# Designing a minibinder for a Sordariaceae DUF1311 protein

The target is a DUF1311 domain-containing protein from Sordariaceae.

Target sequence: MPRHSSIFPGDTPSLEELERRYRAARHDLREETERRERLERLIERRSELVSNYLEEQKEWAKTRADTLRQMNPSYGSDEWVEFHKALALEAFIKRTIRALGPAMRSPPQ

Starting minibinder sequence: MKKKFKFSEEQIKEIEKEFENDKKQLAKLIKELKKLNEEDDEEKFEEIIEKMKKALDGIMFYMKVIFGLPPEKREELSKAIVDEIKEKIK

Computed backbone of the complex, before any changes:
Amino acid sequence: MPRHSSIFPGDTPSLEELERRYRAARHDLREETERRERLERLIERRSELVSNYLEEQKEWAKTRADTLRQMNPSYGSDEWVEFHKALALEAFIKRTIRALGPAMRSPPQ
Amino acid sequence: MKKKFKFSEEQIKEIEKEFENDKKQLAKLIKELKKLNEEDDEEKFEEIIEKMKKALDGIMFYMKVIFGLPPEKREELSKAIVDEIKEKIK
Repeated sequence: MPRHSSIFPGDTPSLEELERRYRAARHDLREETERRERLERLIERRSELVSNYLEEQKEWAKTRADTLRQMNPSYGSDEWVEFHKALALEAFIKRTIRALGPAMRSPPQ
Repeated sequence: MKKKFKFSEEQIKEIEKEFENDKKQLAKLIKELKKLNEEDDEEKFEEIIEKMKKALDGIMFYMKVIFGLPPEKREELSKAIVDEIKEKIK
């Protein structure tokens, strides 16, 4: 048996109703866009602040190692020990930067 | 040859205890930082970042303390430390 749907009377929204729906949708989109932009800035800032600190420490360790190397340190001397400490520290910081950057940008659990 | 980095057993235990606390603190602070959203102010971000720098300083100090280990052992431990921190913040 064919059915006349209940969609004819009152189912077609007026022009005024369509305009209200459009304005509401525009408002919602603006709000969501603003929230997303704030979140993106927060993620960028948290990653940047930690990364910049670690990069500064890496550069310090590299410069210290370069300075100590130029002293031509003999094996077992204080300068030899400090040179290898600086090399080990630089390597550790480099690994840390590579590991923590992605971890900080991932979603919270 | 003199050993510049020799520590007593008690000193080593205290250093290792602080190191373990620093790893836990770093992971905790990263989790807290990831939970911050647009409603939180800049002061909270700066506070957490400063605490993270302090924890990182402690970990980097420990890397200097273990210099006396063979190079392969230092590299192995370096990887293990970073991997542990990554797991704690998942």

Every structure and outcome here comes from computation, and none rests on a binding measurement.

## The binder's second helix and its neighbors

What does E38Q/M63V/V82Q do to the starting design, the first parent? The candidate is predicted to bind far worse. In the parent, binder loop residue E38 rests against target R38, M63 against target F92, and V82 against target R95. The candidate has no reliable placement, so the cost of each substitution is unknown.

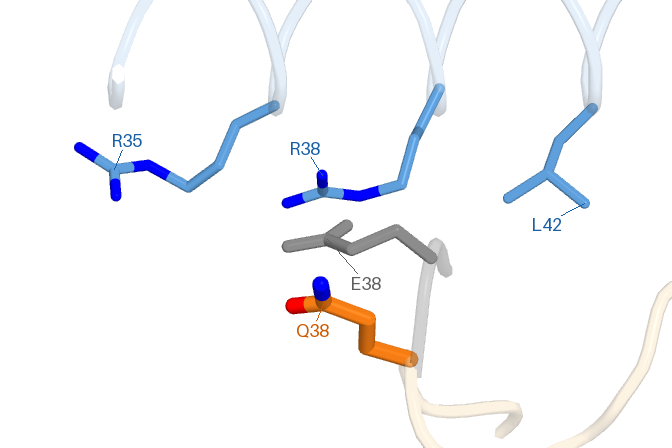
E38Q near target R35, R38 and L42, overlaid on the parent's pose, with the old side chain gray, the new one orange and target residues blue. Throughout, dashed lines are the polar contacts of just the one model drawn; the discussion ignores those that don't recur across predictions.

How does M60Y/K79E fare? Predicted affinity falls sharply, and no dependable pose emerges. Binder M60, in the second helix, lies among target Q57, L89, F92 and I93, while K79, in the third, leans on target R95. Tyrosine's hydroxyl may suit that largely nonpolar patch poorly, but K79E could also be responsible.

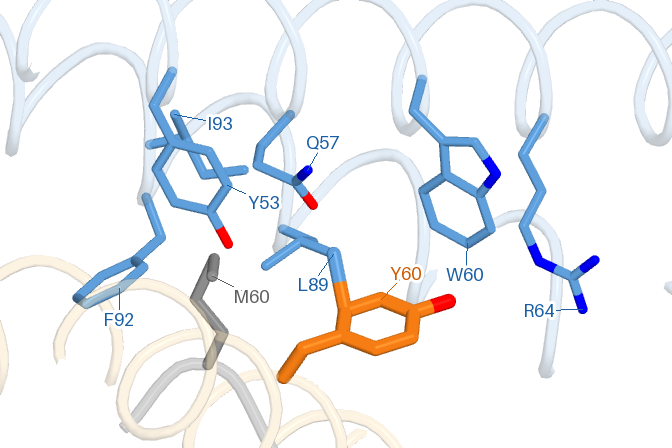
M60Y with target Y53, Q57, L89, F92 and I93.

What happens with E46I alone? The modelled interaction gets weaker, and the binding position becomes uncertain. Binder E46, in the second helix, forms a salt bridge with target R45. Isoleucine cannot pair with a positive charge, which probably explains the loss.

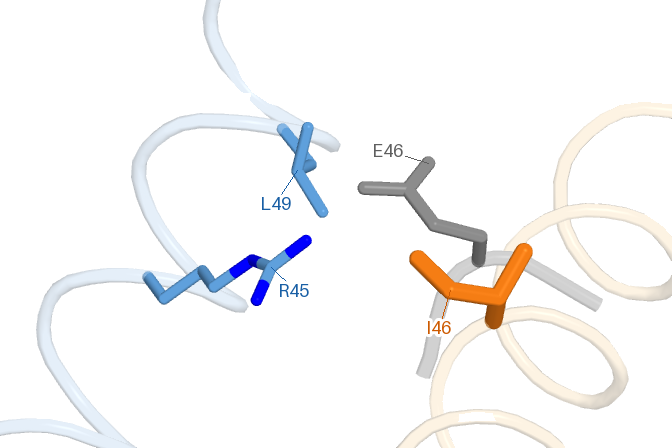
E46I beside target R45 and L49.

What about K64P? This candidate is predicted to bind much worse and finds no convincing pose. Binder K64 only grazes target K85 and L89, so there is little direct contact to lose. More likely, proline, which lacks a backbone amide hydrogen, distorts the end of the second helix.

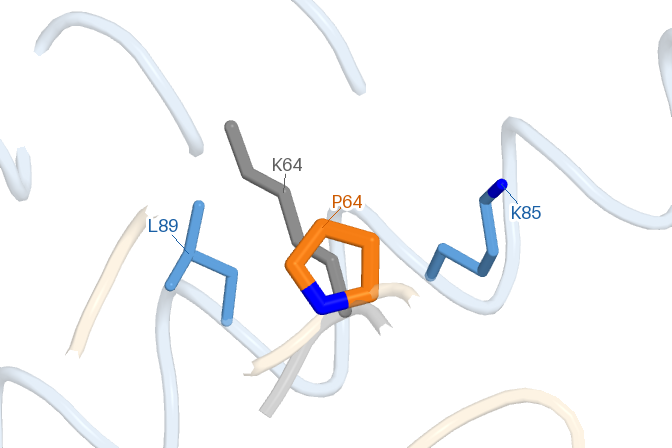
K64P near target K85 and L89.

How does M63F/F67P compare with the parent? Predicted affinity rises, and this candidate becomes the parent. Binder M63 reached target F92, whereas the broad ring of F63 also covers A88 and L89. In the following loop, P67 gives up the hold F67 had on target V81, H84 and K85, merely brushing K85. Elsewhere, binder I30 gains target L100 and binder L56 gains target Y53. Fuller nonpolar packing is a plausible cause, though neither substitution is tested alone.

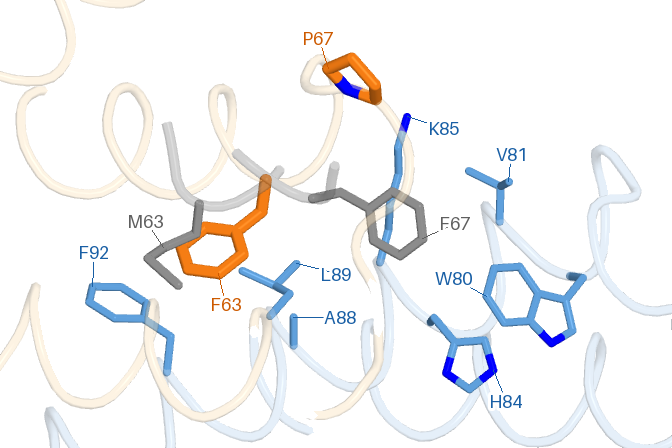
M63F/F67P with target V81, H84, K85, A88, L89 and F92.

## The loops and helix faces

Where does L36W/E38Q take the new parent? The modelled interaction gets far weaker, with no trustworthy pose. Both positions lie in the loop after the binder's first helix. L36 nestles against target R46 and makes a backbone hydrogen bond with it, while E38 now meets target P108. Tryptophan may be too bulky here, although E38Q also featured in an earlier losing candidate.

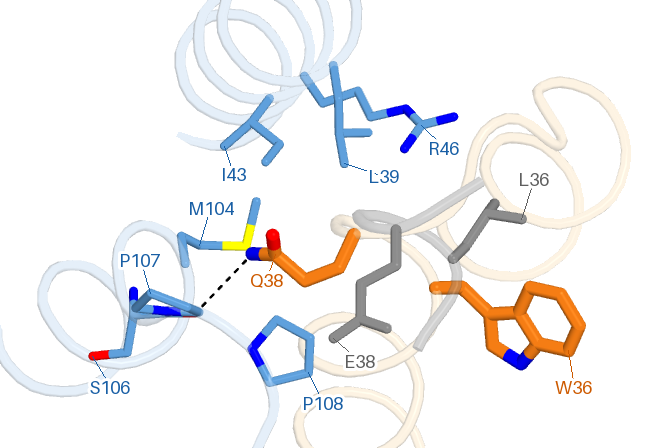
L36W/E38Q near target L39, I43, R46, M104 and P108.

What is the effect of G68L/R74K? Predicted affinity falls steeply, and the complex cannot be placed reliably. Binder G68 skims target V81 and K85, and R74, in the third helix, hydrogen-bonds to target H84 and lies against H84 and A88. The loop may need glycine's flexibility, or lysine may replace arginine poorly despite sharing its charge.

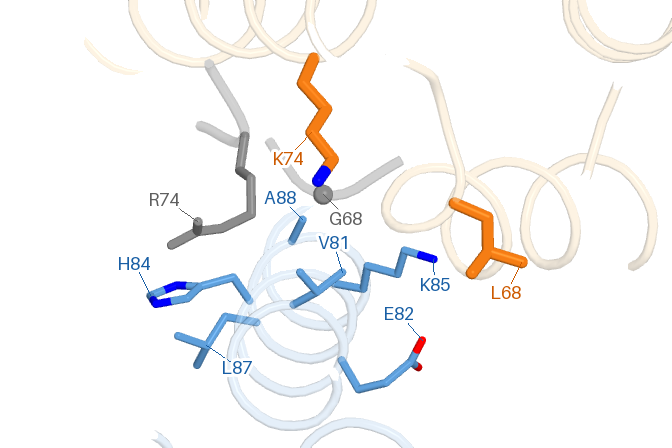
G68L/R74K overlaid on the parent's pose, near target V81, H84, K85 and A88.

How does the binder respond to E39D/D57Y/F63Y? It is predicted to bind far worse, in a shifted pose. Binder D39 forms a salt bridge with target R38, replacing the backbone hydrogen bond between E39 and target R46. Binder Y57 loses the hydrogen bond D57 made to target Y53, while Y63 keeps target A88, L89 and F92 as neighbors. Lost hydrogen bonds or a hydroxyl in a nonpolar patch could each contribute.

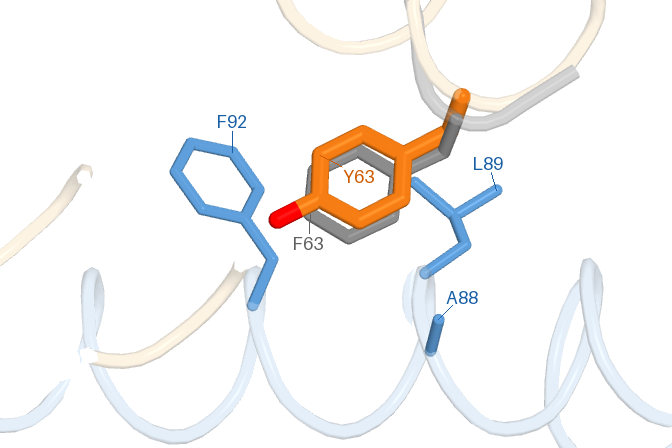
F63Y against target A88, L89 and F92.

What follows from L26D/L33V/F45Y? The modelled interaction becomes much weaker, leaving no credible pose. In the binder's first helix, L26 lightly touches target L100 and L33 sits against target M104. Binder F45 covers target R46 and L49. The substitutions add charge, shorten a side chain and add a hydroxyl, and any of these might disturb the packing or the binder's fold.

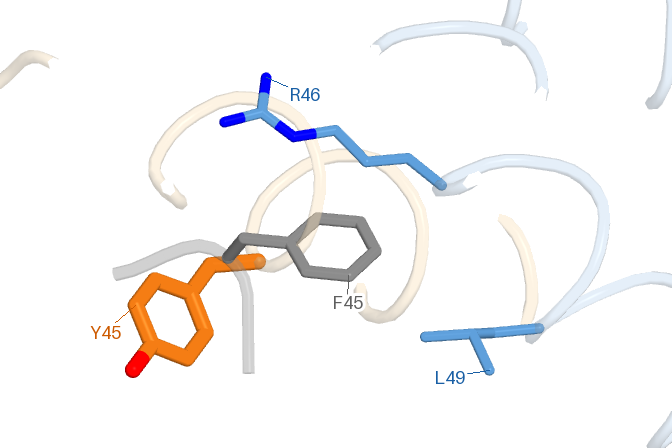
F45Y overlaid on the parent's pose, beside target R46 and L49.

## Around target Y53, H84 and A88

What does R74L do by itself? The candidate is predicted to bind better and takes over as parent. Binder L74 gives up arginine's hydrogen bond to target H84 but stays against H84 and A88 and adds K85. Leucine probably fits well against the histidine ring, the alanine and the carbon stem of the lysine, without bringing a positive charge near K85.

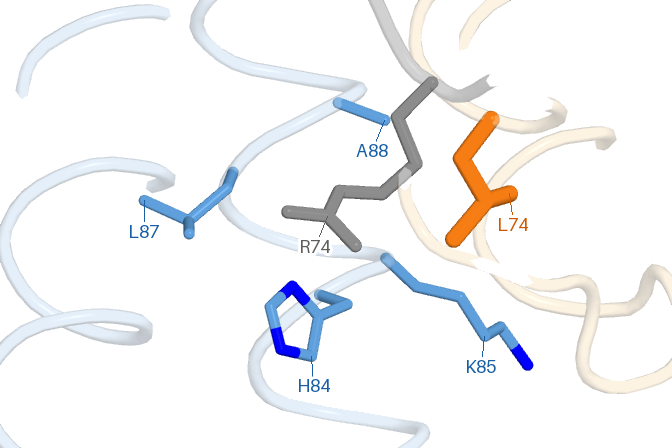
R74L with target H84, K85, L87 and A88.

How does F45Q/K53V/M60L perform? Predicted affinity falls a long way, and the pose is unresolved. In the parent, binder F45 lies along target R45 and R46, binder K53 along target Y53, and binder M60 among target Y53, Q57, L89, F92 and I93. The replacements are smaller or shorter and may leave gaps along the second helix, though their effects cannot be separated.

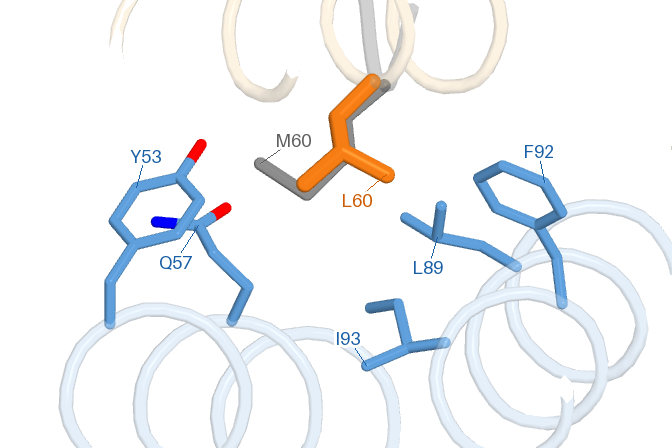
M60L among target Y53, Q57, L89, F92 and I93.

What comes of K53L/L74E? The modelled interaction gets considerably weaker. Binder L53 still meets target Y53. Binder E74 hydrogen-bonds to target H84, keeps A88 and trades K85 for L87. Placing a charge where leucine sat may be costly, but K53L is not cleared, and the contacts alone do not account for so large a drop.

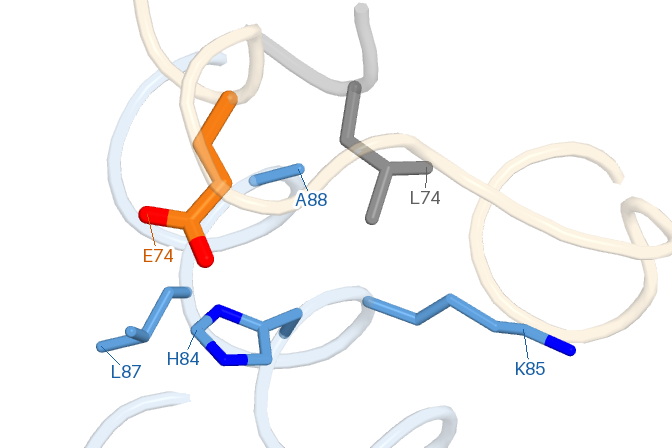
L74E with target H84, K85, L87 and A88.

What happens with L74I? The binder is predicted to bind far worse. Its I74 keeps target K85 and A88 but loses H84. Despite some gains elsewhere, binder M60 also loses target F92, binder F63 loses A88, and binder I66 loses a backbone hydrogen bond to K85. Isoleucine branches closer to the backbone than leucine, so the result suggests that shape matters here as well as nonpolar character.

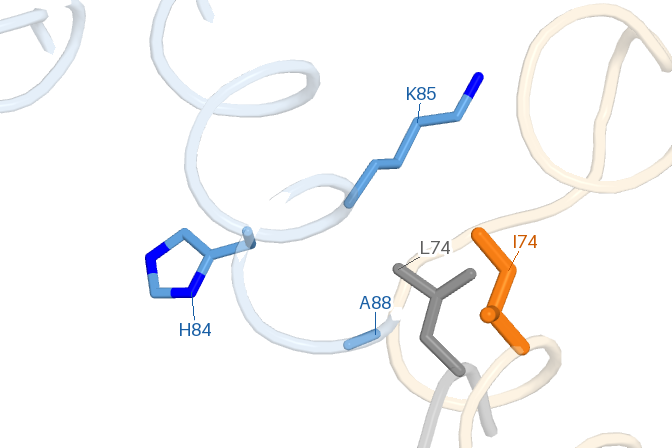
L74I beside target H84, K85 and A88.

## Across the target's helical surface

How does I30Q/K53S/K86E turn out? Predicted affinity falls heavily, with no well-defined pose. In this parent, binder I30 contacts target M104, binder K53 contacts target Y53, and binder K86 contacts target A99. Glutamine is polar, serine is short, and glutamate reverses a charge, so each could plausibly weaken one of these spots.

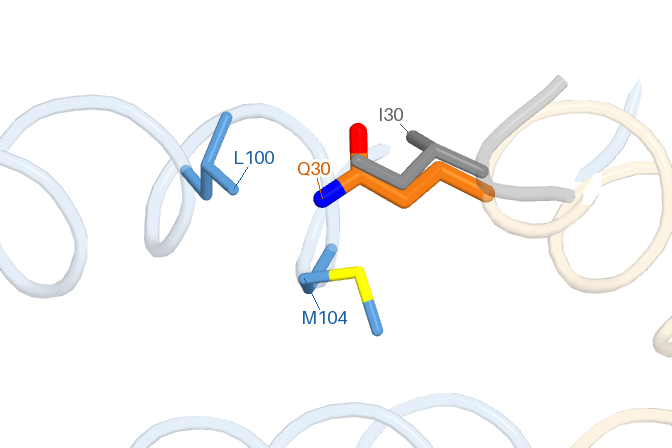
I30Q overlaid on the parent's pose, near target L100 and M104.

What is the outcome of L33E/F63M/K79M? Predicted affinity stays about the same, and the parent is kept. Binder E33 loses leucine's contact with target R46 and only brushes A103 and M104, while binder M79 largely withdraws from target R95. Binder M63 now reaches target A88, L89 and F92, just as F63 did. A ring at position 63 therefore seems dispensable in this setting, although opposing effects could be cancelling.

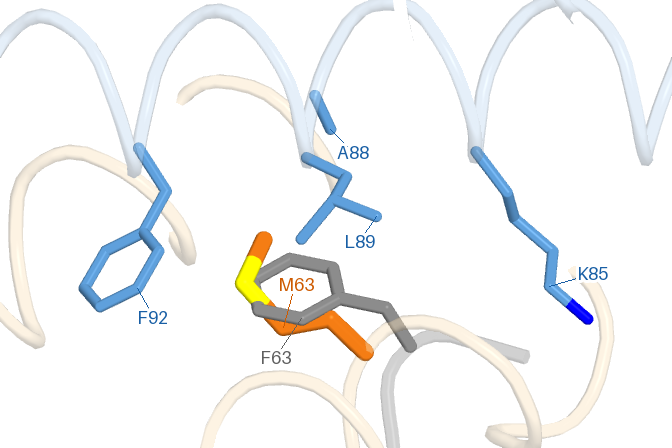
F63M with target K85, A88, L89 and F92.

What does F45I/M60F/K79R bring? The modelled interaction gets stronger, making this candidate the parent. Binder F60 keeps methionine's neighbors, target Y53, Q57, L89, F92 and I93, and extends to L54. Binder I45 retains target R46 and swaps R45 for L42, while binder L36 gains target L42 and I43. Binder R79 stays against target R95, bringing like charges close. Improved nonpolar packing may outweigh any repulsion, but no single substitution can be credited.

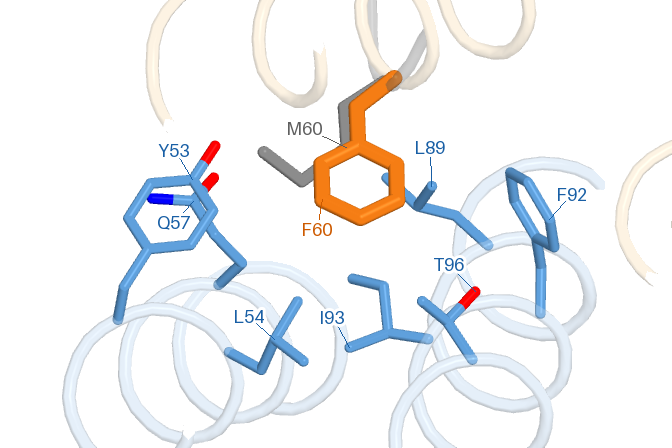
M60F among target Y53, L54, Q57, L89, F92 and I93.

## Near target Y53, L100 and M104

How does I30F/D57A measure up? It is predicted to bind worse. Binder F30 adds target M104 to the L100 contact that I30 makes in this parent. Binder A57, however, loses the hydrogen bonds between D57 and target Y53, and binder F60 slips away from target Y53 and L54. Loosening around the tyrosine is a reasonable explanation, though the larger residue at 30 may also cost something.

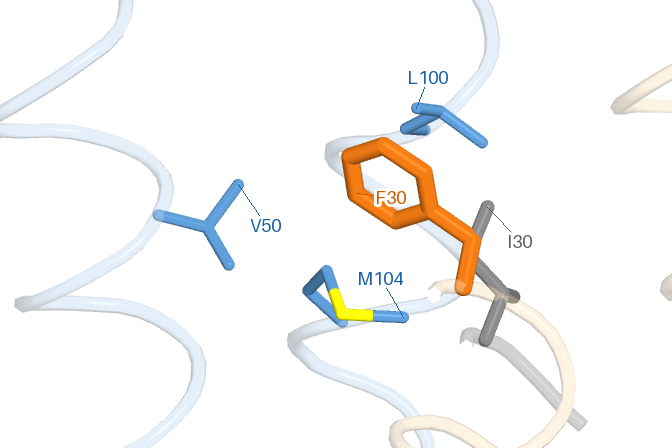
I30F near target V50, L100 and M104.

What results from K2S/I30M? Predicted affinity falls by a wide margin. Neither lysine nor serine at binder position 2 has lasting contact with the target. Binder M30 reaches target M104 as well as L100, and binder E38 gains a salt bridge with target R35. These contacts do not explain the result, and they show that touching more of the target need not help.

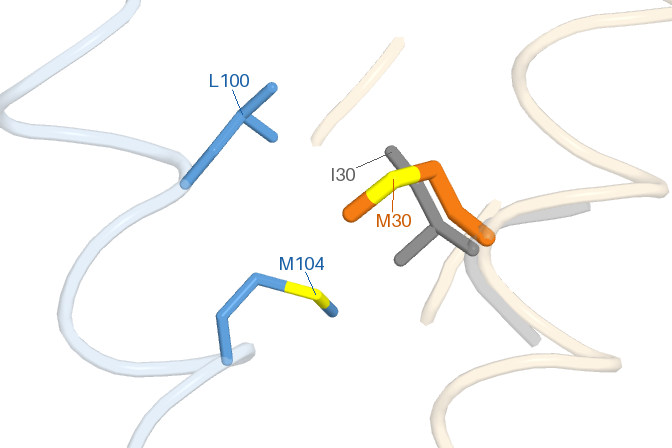
I30M beside target L100 and M104.

What does D22N/D57P do? The candidate is predicted to bind much worse, and its placement is unreliable. Binder D22, in the first helix, has no consistent target partner, whereas binder D57 hydrogen-bonds to target Y53. Proline removes the carboxylate and probably kinks the second helix, making it the likelier cause, though it is not tested alone.

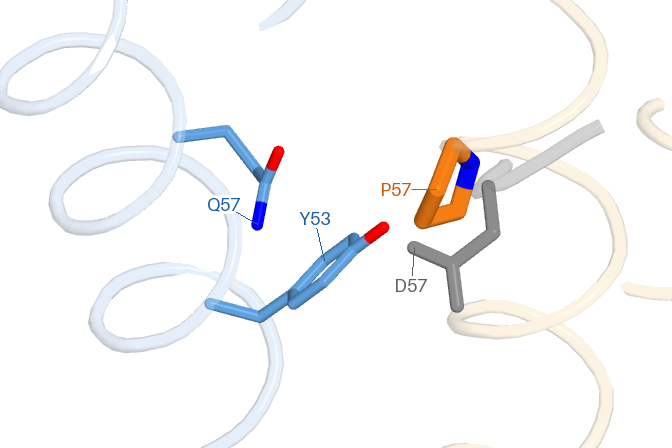
D57P near target Y53 and Q57.

## What this target wants from a binder

The best design overall carries F45I/M60F/F63 and its companion changes in full as F45I/M60F/M63F/F67P/R74L/K79R. It is predicted to bind far better than the start, with a confidently modelled interface.

Final sequence: MKKKFKFSEEQIKEIEKEFENDKKQLAKLIKELKKLNEEDDEEKIEEIIEKMKKALDGIFFYFKVIPGLPPEKLEELSRAIVDEIKEKIK

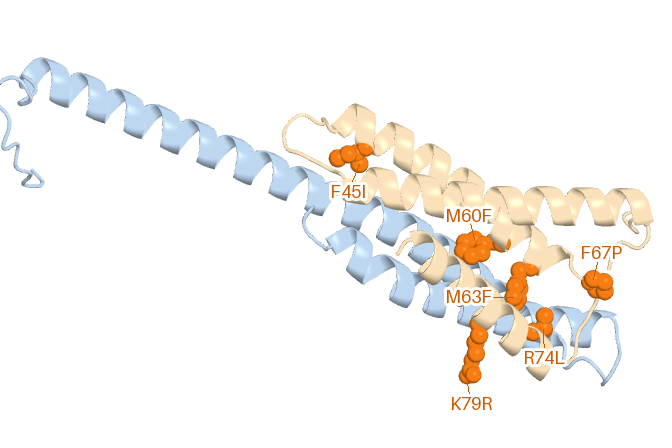
The final complex, with the target pale blue, the binder pale orange and side chains that differ from the start as orange spheres.

The predictions favor a nonpolar center on the binder's second helix. Phenylalanine at binder position 60 spans target Y53, L54, Q57, L89, F92 and I93, and phenylalanine or possibly methionine at 63 covers target A88, L89 and F92. Binder I59, I81 and V82 also surround target F92. At binder position 74, against target K85 and A88, the clearest preference is for leucine over both arginine and isoleucine.

Farther along, the best model places aliphatic side chains at binder 30, 33, 36 and 45, facing target L42, I43, R46, L100 and M104. The predictions also favor keeping polar anchors: binder E46 paired with target R45 and, less certainly, binder D57 hydrogen-bonded to target Y53. Binder E75 pairs with target R95 in the model but is never varied.

The predictions argue against proline within the second helix, although it is accommodated at loop position 67. Tyrosine at 60 or 63, replacements for I30 and replacements for K53 appear only in losing candidates, always alongside other substitutions, so those warnings are tentative.